# Design review: a minibinder against a SiaC family protein

The target was a SiaC family regulatory phosphoprotein domain-containing protein from Bacteroidota, possibly one domain of it.

Target sequence: MEKLIIQPTHLTPEIKFSPDENIFTISGMSAPEDVRALYYPVIEWMNKFHEEALNGNFKVFNENNPLIFKIDLNYFNSASAKFLFDILLGLKKVADTGIPSIIEWYYEEDDIDMKEAGEDIAELVEMELKYIIKPSQT

Starting binder, 65 residues: MSARERRRMLVEFLIRIVLRRLERAVREAARTGDPEYAEETFKYYKELALEDLRALIRFLEEEAQ

Folding the sequences together gives this model.
């Protein structure tokens, strides 16, 4: 399955999904001018990833080598939040195929709002997230 | 999960995000002891939250059922 690589801009995140490397990251800032242009390719990629997982692909992921998905955003707008919600639901579908998965939600030490946003979305999609604290920039 | 349930969950999540940003406006304004700076700080965070609310309304209108 081909990698998904989206280069960051000052308003859009870096997105790198590479199953062969066990790299799944969304990082930076998400305030795109065209949220659908950014995220529809991501959703399409995840749908294909789910299909491949249903076909029994990706057996490399096991309890000793789980899929680690990292959400490391310092900001996201409401339009992006809709797609983050859909991405987490897509990850839940992949995990339900039997792929052990850990979803990491990064937040800066002094950004309680980002941590609480992660807690809100986790509750709503009924998933457990691993909350990873980053040092605040003093 | 039904399409109706998914939409309800998504709307609830987006509402929580907007509310947290409005609460941040109040919280950050309260941290300063300078009344003029407090007003400026509140206005800044309020405008960010209102921009997100307008975008949310537009998004929901485009998905109208």
């Amino acid at each position: 399955m081909e990698k998904l690589i989206i280069q960051p801009t000052h308003l859009t995140p870096e997105i790198k999904f590479s199953p062969d490397e066990n790299i799944f990251t969304i990082s930076g800032m998400s305030a795109p001018e065209d949220v659908r242009a950014l995220y529809y390719p991501v959703i399409e990629w995840m749908n294909k990833f789910h299909e491949e997982a249903l076909n029994g692909n990706f057996k490399v992921f096991n309890e000793n080598n789980p899929l680690i998905f990292k959400i490391d955003l310092n900001y996201f707008n409401s339009a992006s939040a809709k797609f983050l919600f859909d991405i987490l639901l897509g990850l839940k579908k992949v995990a339900d195929t039997g792929i052990p998965s850990i979803i990491e939600w990064y937040y800066e030490e002094d950004d309680i709002d980002m941590k609480e946003a992660g807690e809100d979305i986790a509750e709503l999609v009924e998933m457990e997230l691993k909350y990873i604290i980053k040092p605040s920039q003093t | 999960m039904s399409a109706r349930e998914r939409r309800r969950m998504l709307v609830e999540f987006l509402i929580r995000i907007v509310l947290r940003r409005l609460e941040r406006a109040v919280r950050e304004a309260a941290r300063t002891g300078d009344p003029e700076y407090a007003e400026e700080t509140f206005k800044y965070y309020k405008e960010l939250a209102l921009e997100d609310l307008r975008a949310l309304i537009r998004f929901l209108e485009e998905e109208a059922q």

The site on the target comprised a loop (Tyr75 to Asn77), the helix following it (Ser78 to Leu89) and an acid-rich helix (Asp113 to Leu124), along with Arg36 and Asp111. All structures were computed models, and all binding outcomes were predicted from them rather than measured. Each design was compared with the reference, the best design up to that point.

## 1. Leucine in place of Phe13

Leucine at this position in the binder's first helix ranked level with the starting design, which remained the reference. Neither could be placed reliably on the target, so contacts offered no explanation.

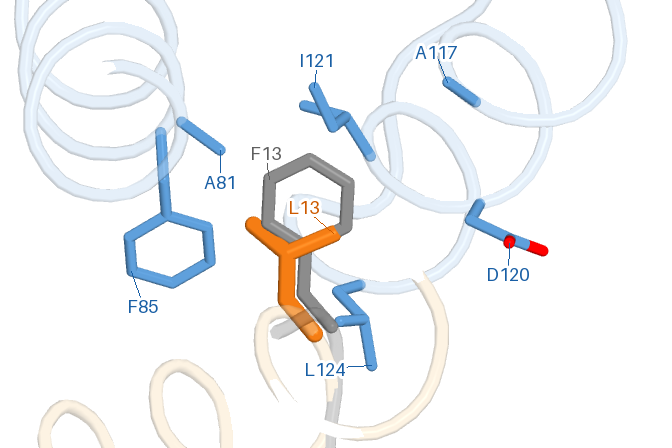
Leucine in place of Phe13 near target Ala81, Phe85 and Leu124, with the old side chain gray, the new one orange and target residues blue. Each close-up shows one of several predicted models, with close polar atoms joined by dashes; the text follows the consensus of the predictions, so the two can differ.

## 2. Lysine in place of Arg6

Lysine early in the first helix had a neutral predicted effect and was not kept. It preserved the positive charge, and the binder's placement stayed uncertain.

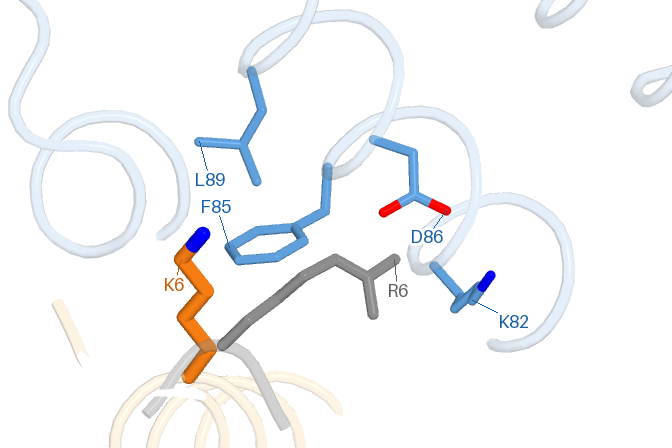
Lysine in place of Arg6, with target Lys82, Phe85 and Asp86.

## 3. Alanine in place of Arg27

The calculation was indifferent to alanine late in the first helix, and the reference stood. Removing the long, charged side chain left the binding mode unresolved.

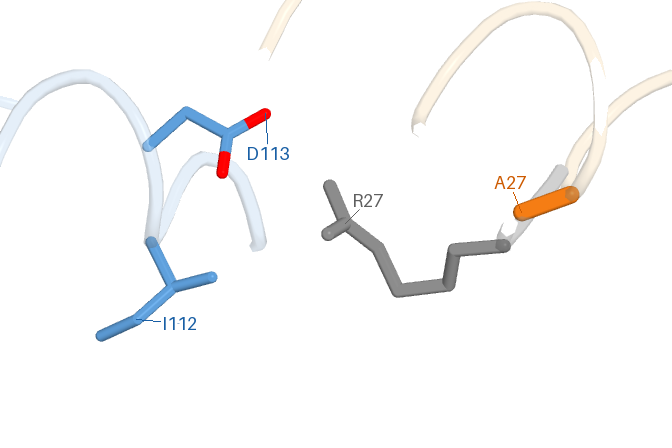
Alanine in place of Arg27, with target Ile112 and Asp113.

## 4. Histidine in place of Leu14

Histidine midway along the first helix ranked worse and was dropped. A polar ring replaced an aliphatic side chain, but neither model was dependable enough to show why that hurt.

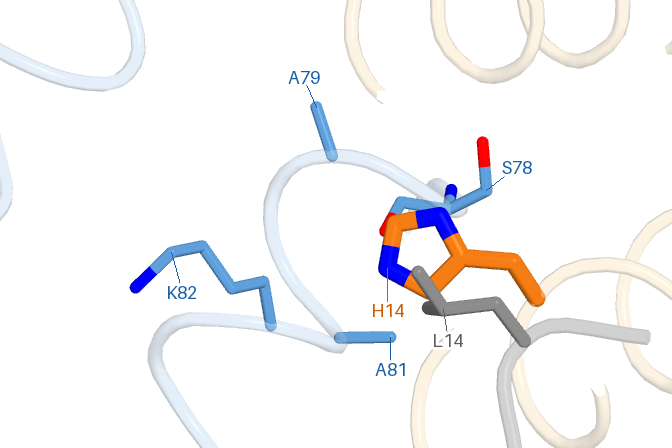
Histidine in place of Leu14, with target Ser78, Ala79 and Lys82.

## 5. Aspartate in place of Phe13

Aspartate was computed to be unfavorable, so phenylalanine stayed. There were again no trustworthy contacts, although the tolerance for leucine suggested that position 13 preferred a hydrophobic group to a charge.

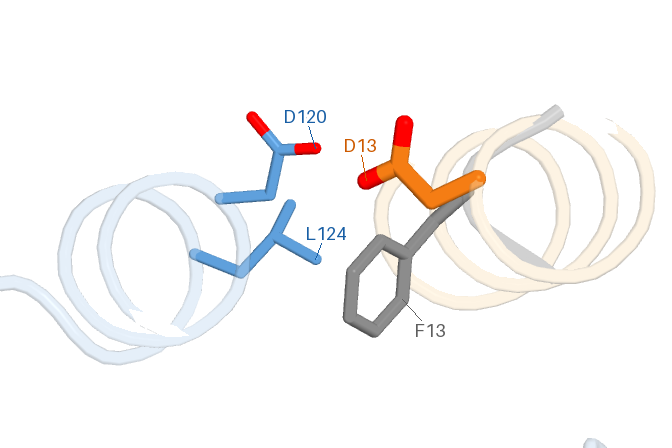
Aspartate in place of Phe13, with the old binder laid onto the new pose beside target Asp120 and Leu124.

## 6. Lysine in place of Leu14

Lysine outperformed leucine in silico, and this design became the reference. The binder now took up a well-defined position, with Lys14 lying against target Ser78 and hydrogen bonding to its backbone. A long, flexible side chain ending in an amine probably supplied a bond that leucine could not form and histidine was poorly shaped to make.

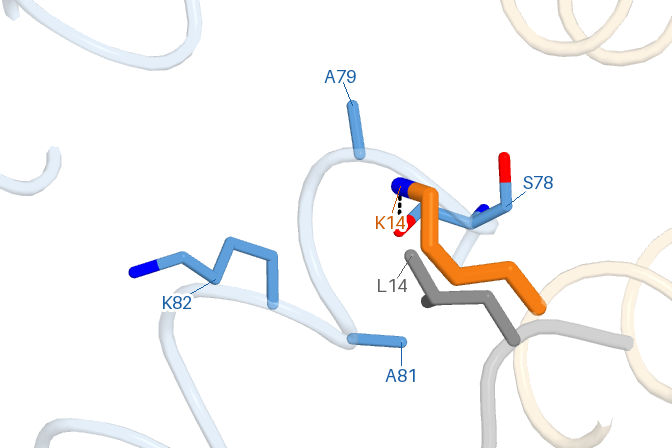
Lysine in place of Leu14, with target Ser78, Ala79 and Lys82.

## 7. Tyrosine in place of Lys14

The predicted effect of tyrosine was negative, and lysine was retained. Without the lysine's bond to target Ser78, the placement became uncertain again. As with histidine, a rigid polar ring seemed a poor substitute for a flexible amine.

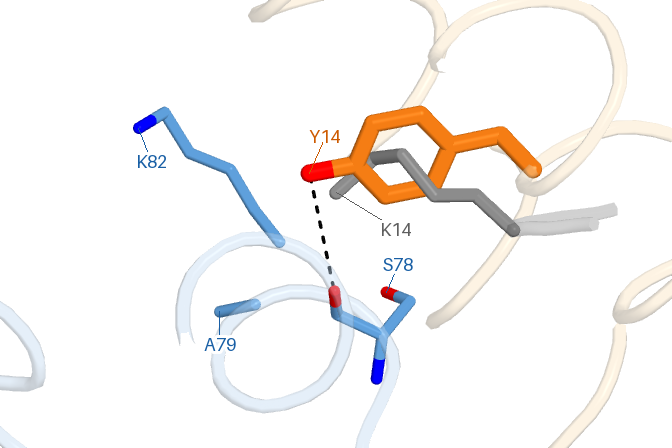
Tyrosine in place of Lys14, with target Ser78, Ala79 and Lys82.

## 8. Aspartate in place of Ala55

Aspartate in the binder's second helix was strongly favored by the calculation and joined Lys14 in the reference. Alanine had made no lasting contact, whereas Asp55 sat against target Ser78 and Ala79, hydrogen bonding to the serine and to the alanine's backbone. Carboxylates suit the exposed backbone amides at the start of a helix, which may explain the gain.

Elsewhere, binder Arg6 left target Phe85 for a salt bridge with Asp86, though close to the like charge of Lys82. Binder Met1 moved from target Glu126 to Leu89, and binder Met9 lost touch with target Glu123.

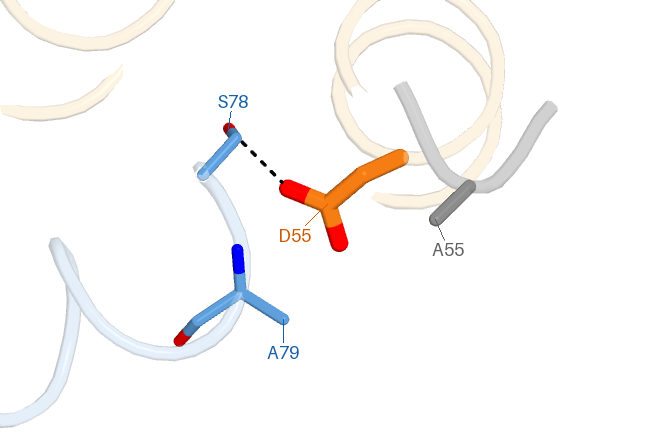
Aspartate in place of Ala55, with target Ser78 and Ala79.

## 9. Glycine in place of Arg20

Glycine in the first helix underperformed in silico and was discarded. Arg20 had rested against target Asp113 and Glu116 and formed salt bridges with Glu116 and Asp120, while glycine only grazed Asp113. The binder shifted, and its Met1, Arg6 and Met9 reverted to their earlier contacts. Lost charge pairing was the likely cause, perhaps compounded by glycine's low helix propensity.

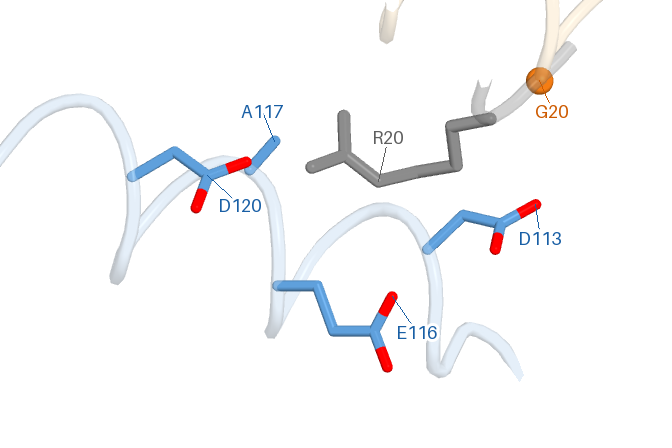
Glycine in place of Arg20, with target Asp113, Glu116 and Asp120.

## 10. Arginine in place of Glu23 and of Leu48

The two arginines, one in each helix, together ranked better and were carried forward. Position 23 had no stable target contact before or after. Leu48 had leaned on target Tyr75, which Arg48 merely brushed, and binder Met1 moved from target Leu89 to Phe85. These contacts did not explain the gain. Extra positive charge may have complemented the acidic target, but neither mutation was tested alone.

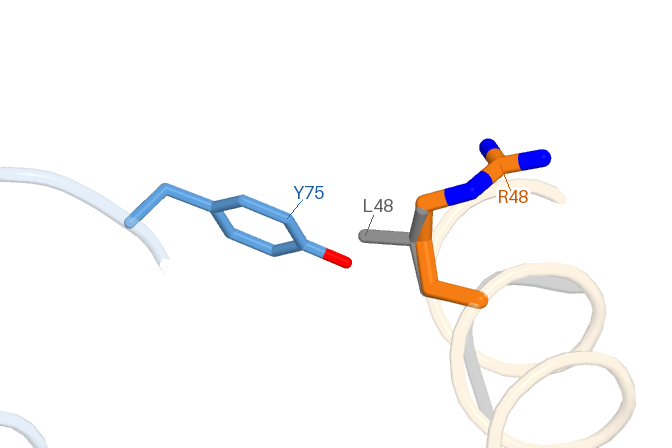
Arginine in place of Leu48, with target Tyr75.

## 11. Asparagine in place of Arg21

Asparagine in the first helix was computed to be highly unfavorable, so Arg21 stayed. Both residues touched target Tyr75 and hydrogen bonded to the Phe76 backbone, and asparagine even added a bond to Tyr75.

Other contacts changed hands: target Asp113 paired with binder Arg23 instead of Arg24, and target Leu124 met binder Met9 instead of Glu12. Binder Ile17 also reached target Phe76. The shorter side chain may have forced a less suitable fit, but the contacts did not account for so large a loss.

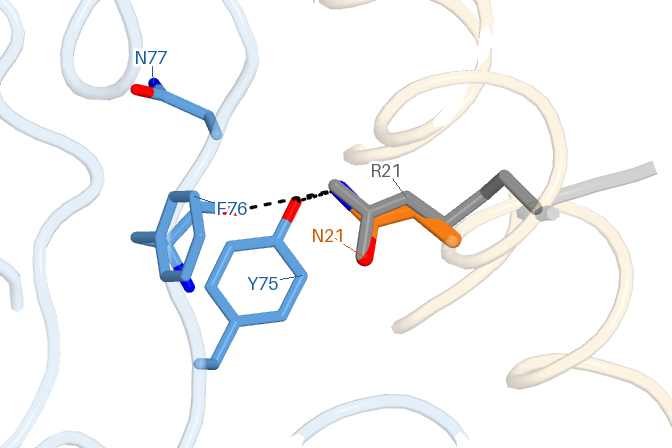
Asparagine in place of Arg21, with target Tyr75, Phe76 and Asn77.

## 12. Glycine in place of Arg20

Tried on the reference carrying Arg23 and Arg48, glycine ranked far worse and was rejected. The salt bridges to target Glu116 and Asp120 vanished again, leaving only a faint touch on Asp113. With no contact changes elsewhere, this pointed more directly to the arginine itself.

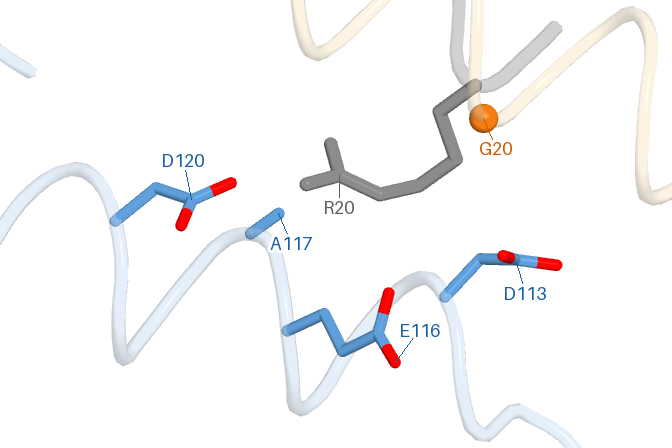
Glycine in place of Arg20, with target Asp113, Glu116 and Asp120.

## 13. Alanine in place of Leu10, isoleucine in place of Arg16

This pair of first-helix mutations had a strongly negative predicted effect, and neither was kept. Leu10 had nestled against target Lys82 and Phe85, which alanine scarcely reached. Ile16 still touched target Asp120 but lacked arginine's salt bridges to Asp120 and Glu123.

The binder's Met1 and Arg6 also lost their contacts, while its Lys14, Ile17 and Arg23 gained contacts with target Lys82, Phe76 and Glu116, respectively. Lost packing, lost charge pairing or both could have been responsible.

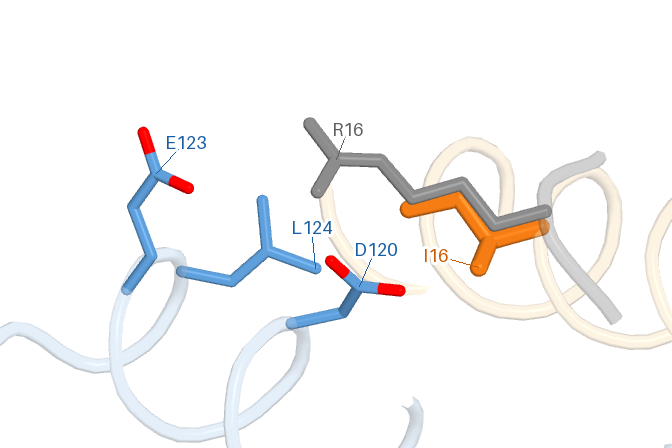
Isoleucine in place of Arg16, with target Asp120, Glu123 and Leu124.

## 14. Glutamine in place of Arg24

Glutamine left the ranking essentially unchanged and was not adopted. The salt bridge from this first-helix position to target Asp113 became a hydrogen bond with close packing. A neutral donor apparently sufficed, perhaps because binder Arg27 also paired with Asp113.

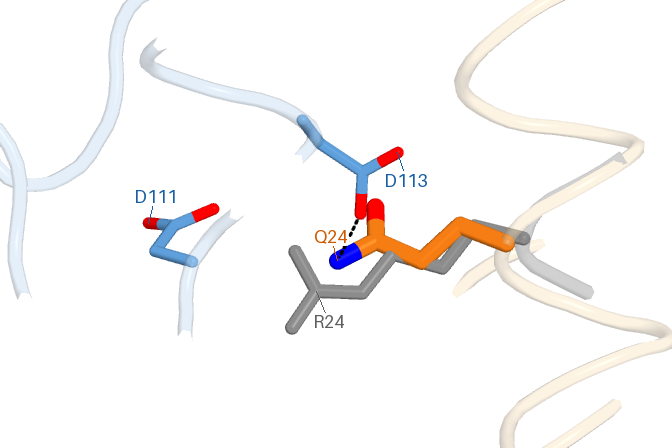
Glutamine in place of Arg24, with target Asp111 and Asp113.

## 15. Valine in place of Ile17

The calculation disfavored valine in the middle of the first helix, and isoleucine remained. Both side chains lay against target Ser78. Binder Asp52 gained a contact with target Asn77, while binder Met1 lost target Phe85. Being one carbon smaller, valine may have filled the interface less snugly.

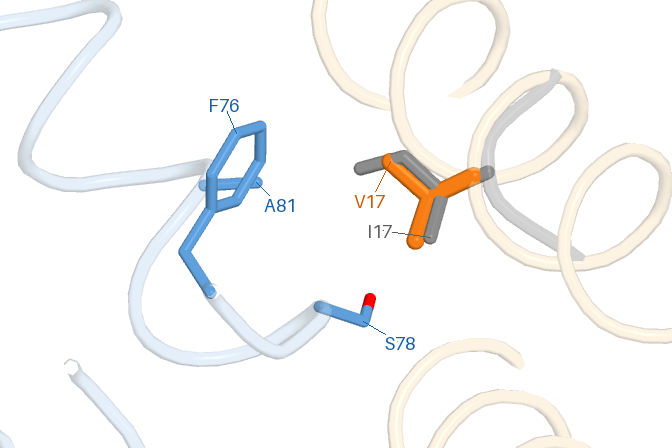
Valine in place of Ile17, with target Phe76, Ser78 and Ala81.

## 16. Leucine in place of Phe13, asparagine in place of Asp55

The combination performed on a par with the reference in silico and did not replace it. Phe13 had contacted target Phe76, Ala81, Asp120, Ile121 and Leu124. Leucine gave up Phe76 and Asp120 but reached Phe85, and binder Met9 gained target Leu124. Asn55 stayed against target Ser78 and Ala79, keeping the serine hydrogen bond but losing the backbone one. Both mutations appeared tolerable, although opposing effects could have cancelled.

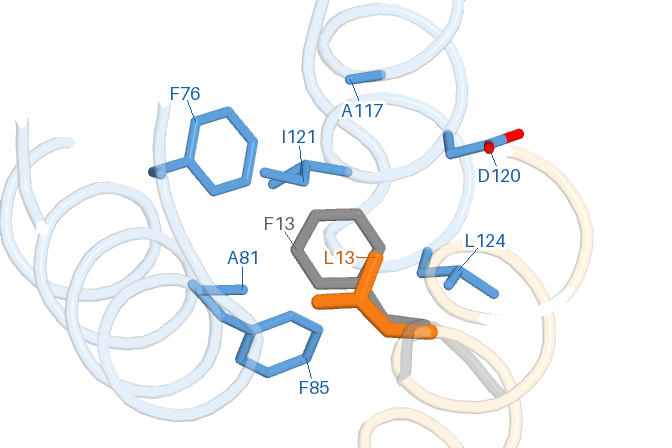
Leucine in place of Phe13, with target Phe76, Ala81, Phe85, Ile121 and Leu124.

## The best design and what the predictions favored

Design 10 was the best overall, ranking far better than the start and giving a confidently modeled interface. It carried the mutations to Lys14, Arg23, Arg48 and Asp55.

Final sequence: MSARERRRMLVEFKIRIVLRRLRRAVREAARTGDPEYAEETFKYYKERALEDLRDLIRFLEEEAQ

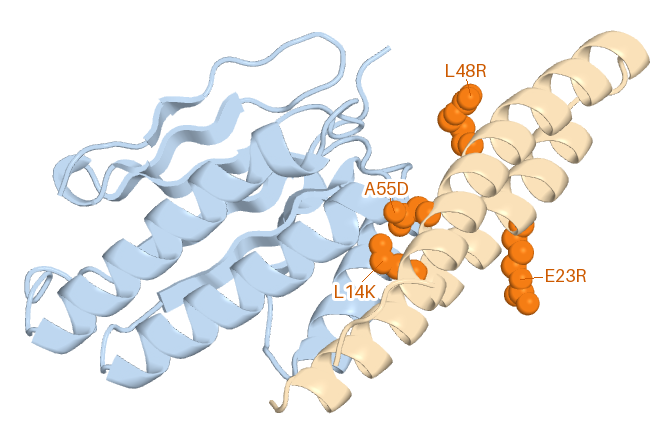
The final complex, with the target pale blue, the binder pale orange and side chains that differ from the start as orange spheres.

The predictions favored hydrogen bonds to target Ser78 and Ala79 from the binder's two helices, through a flexible amine at position 14 and a short polar acceptor, such as aspartate, at 55. Binder Asp52, never varied, also bonded to the Ser78 backbone.

Along the target's acidic helix, they favored long, positive binder side chains, most clearly Arg20 and possibly Arg16, while glutamine sufficed at 24. They also favored Arg21 beside the target loop, a sizable hydrophobic residue at 13 facing target Ala81, Ile121 and Leu124, and isoleucine at 17. The arginines at 23 and 48 were supported only as a pair.

On the binder, the calculations argued against polar rings at 14, aspartate at 13, shorter side chains at 17, 20 or 21, and the joint loss of Leu10 and Arg16.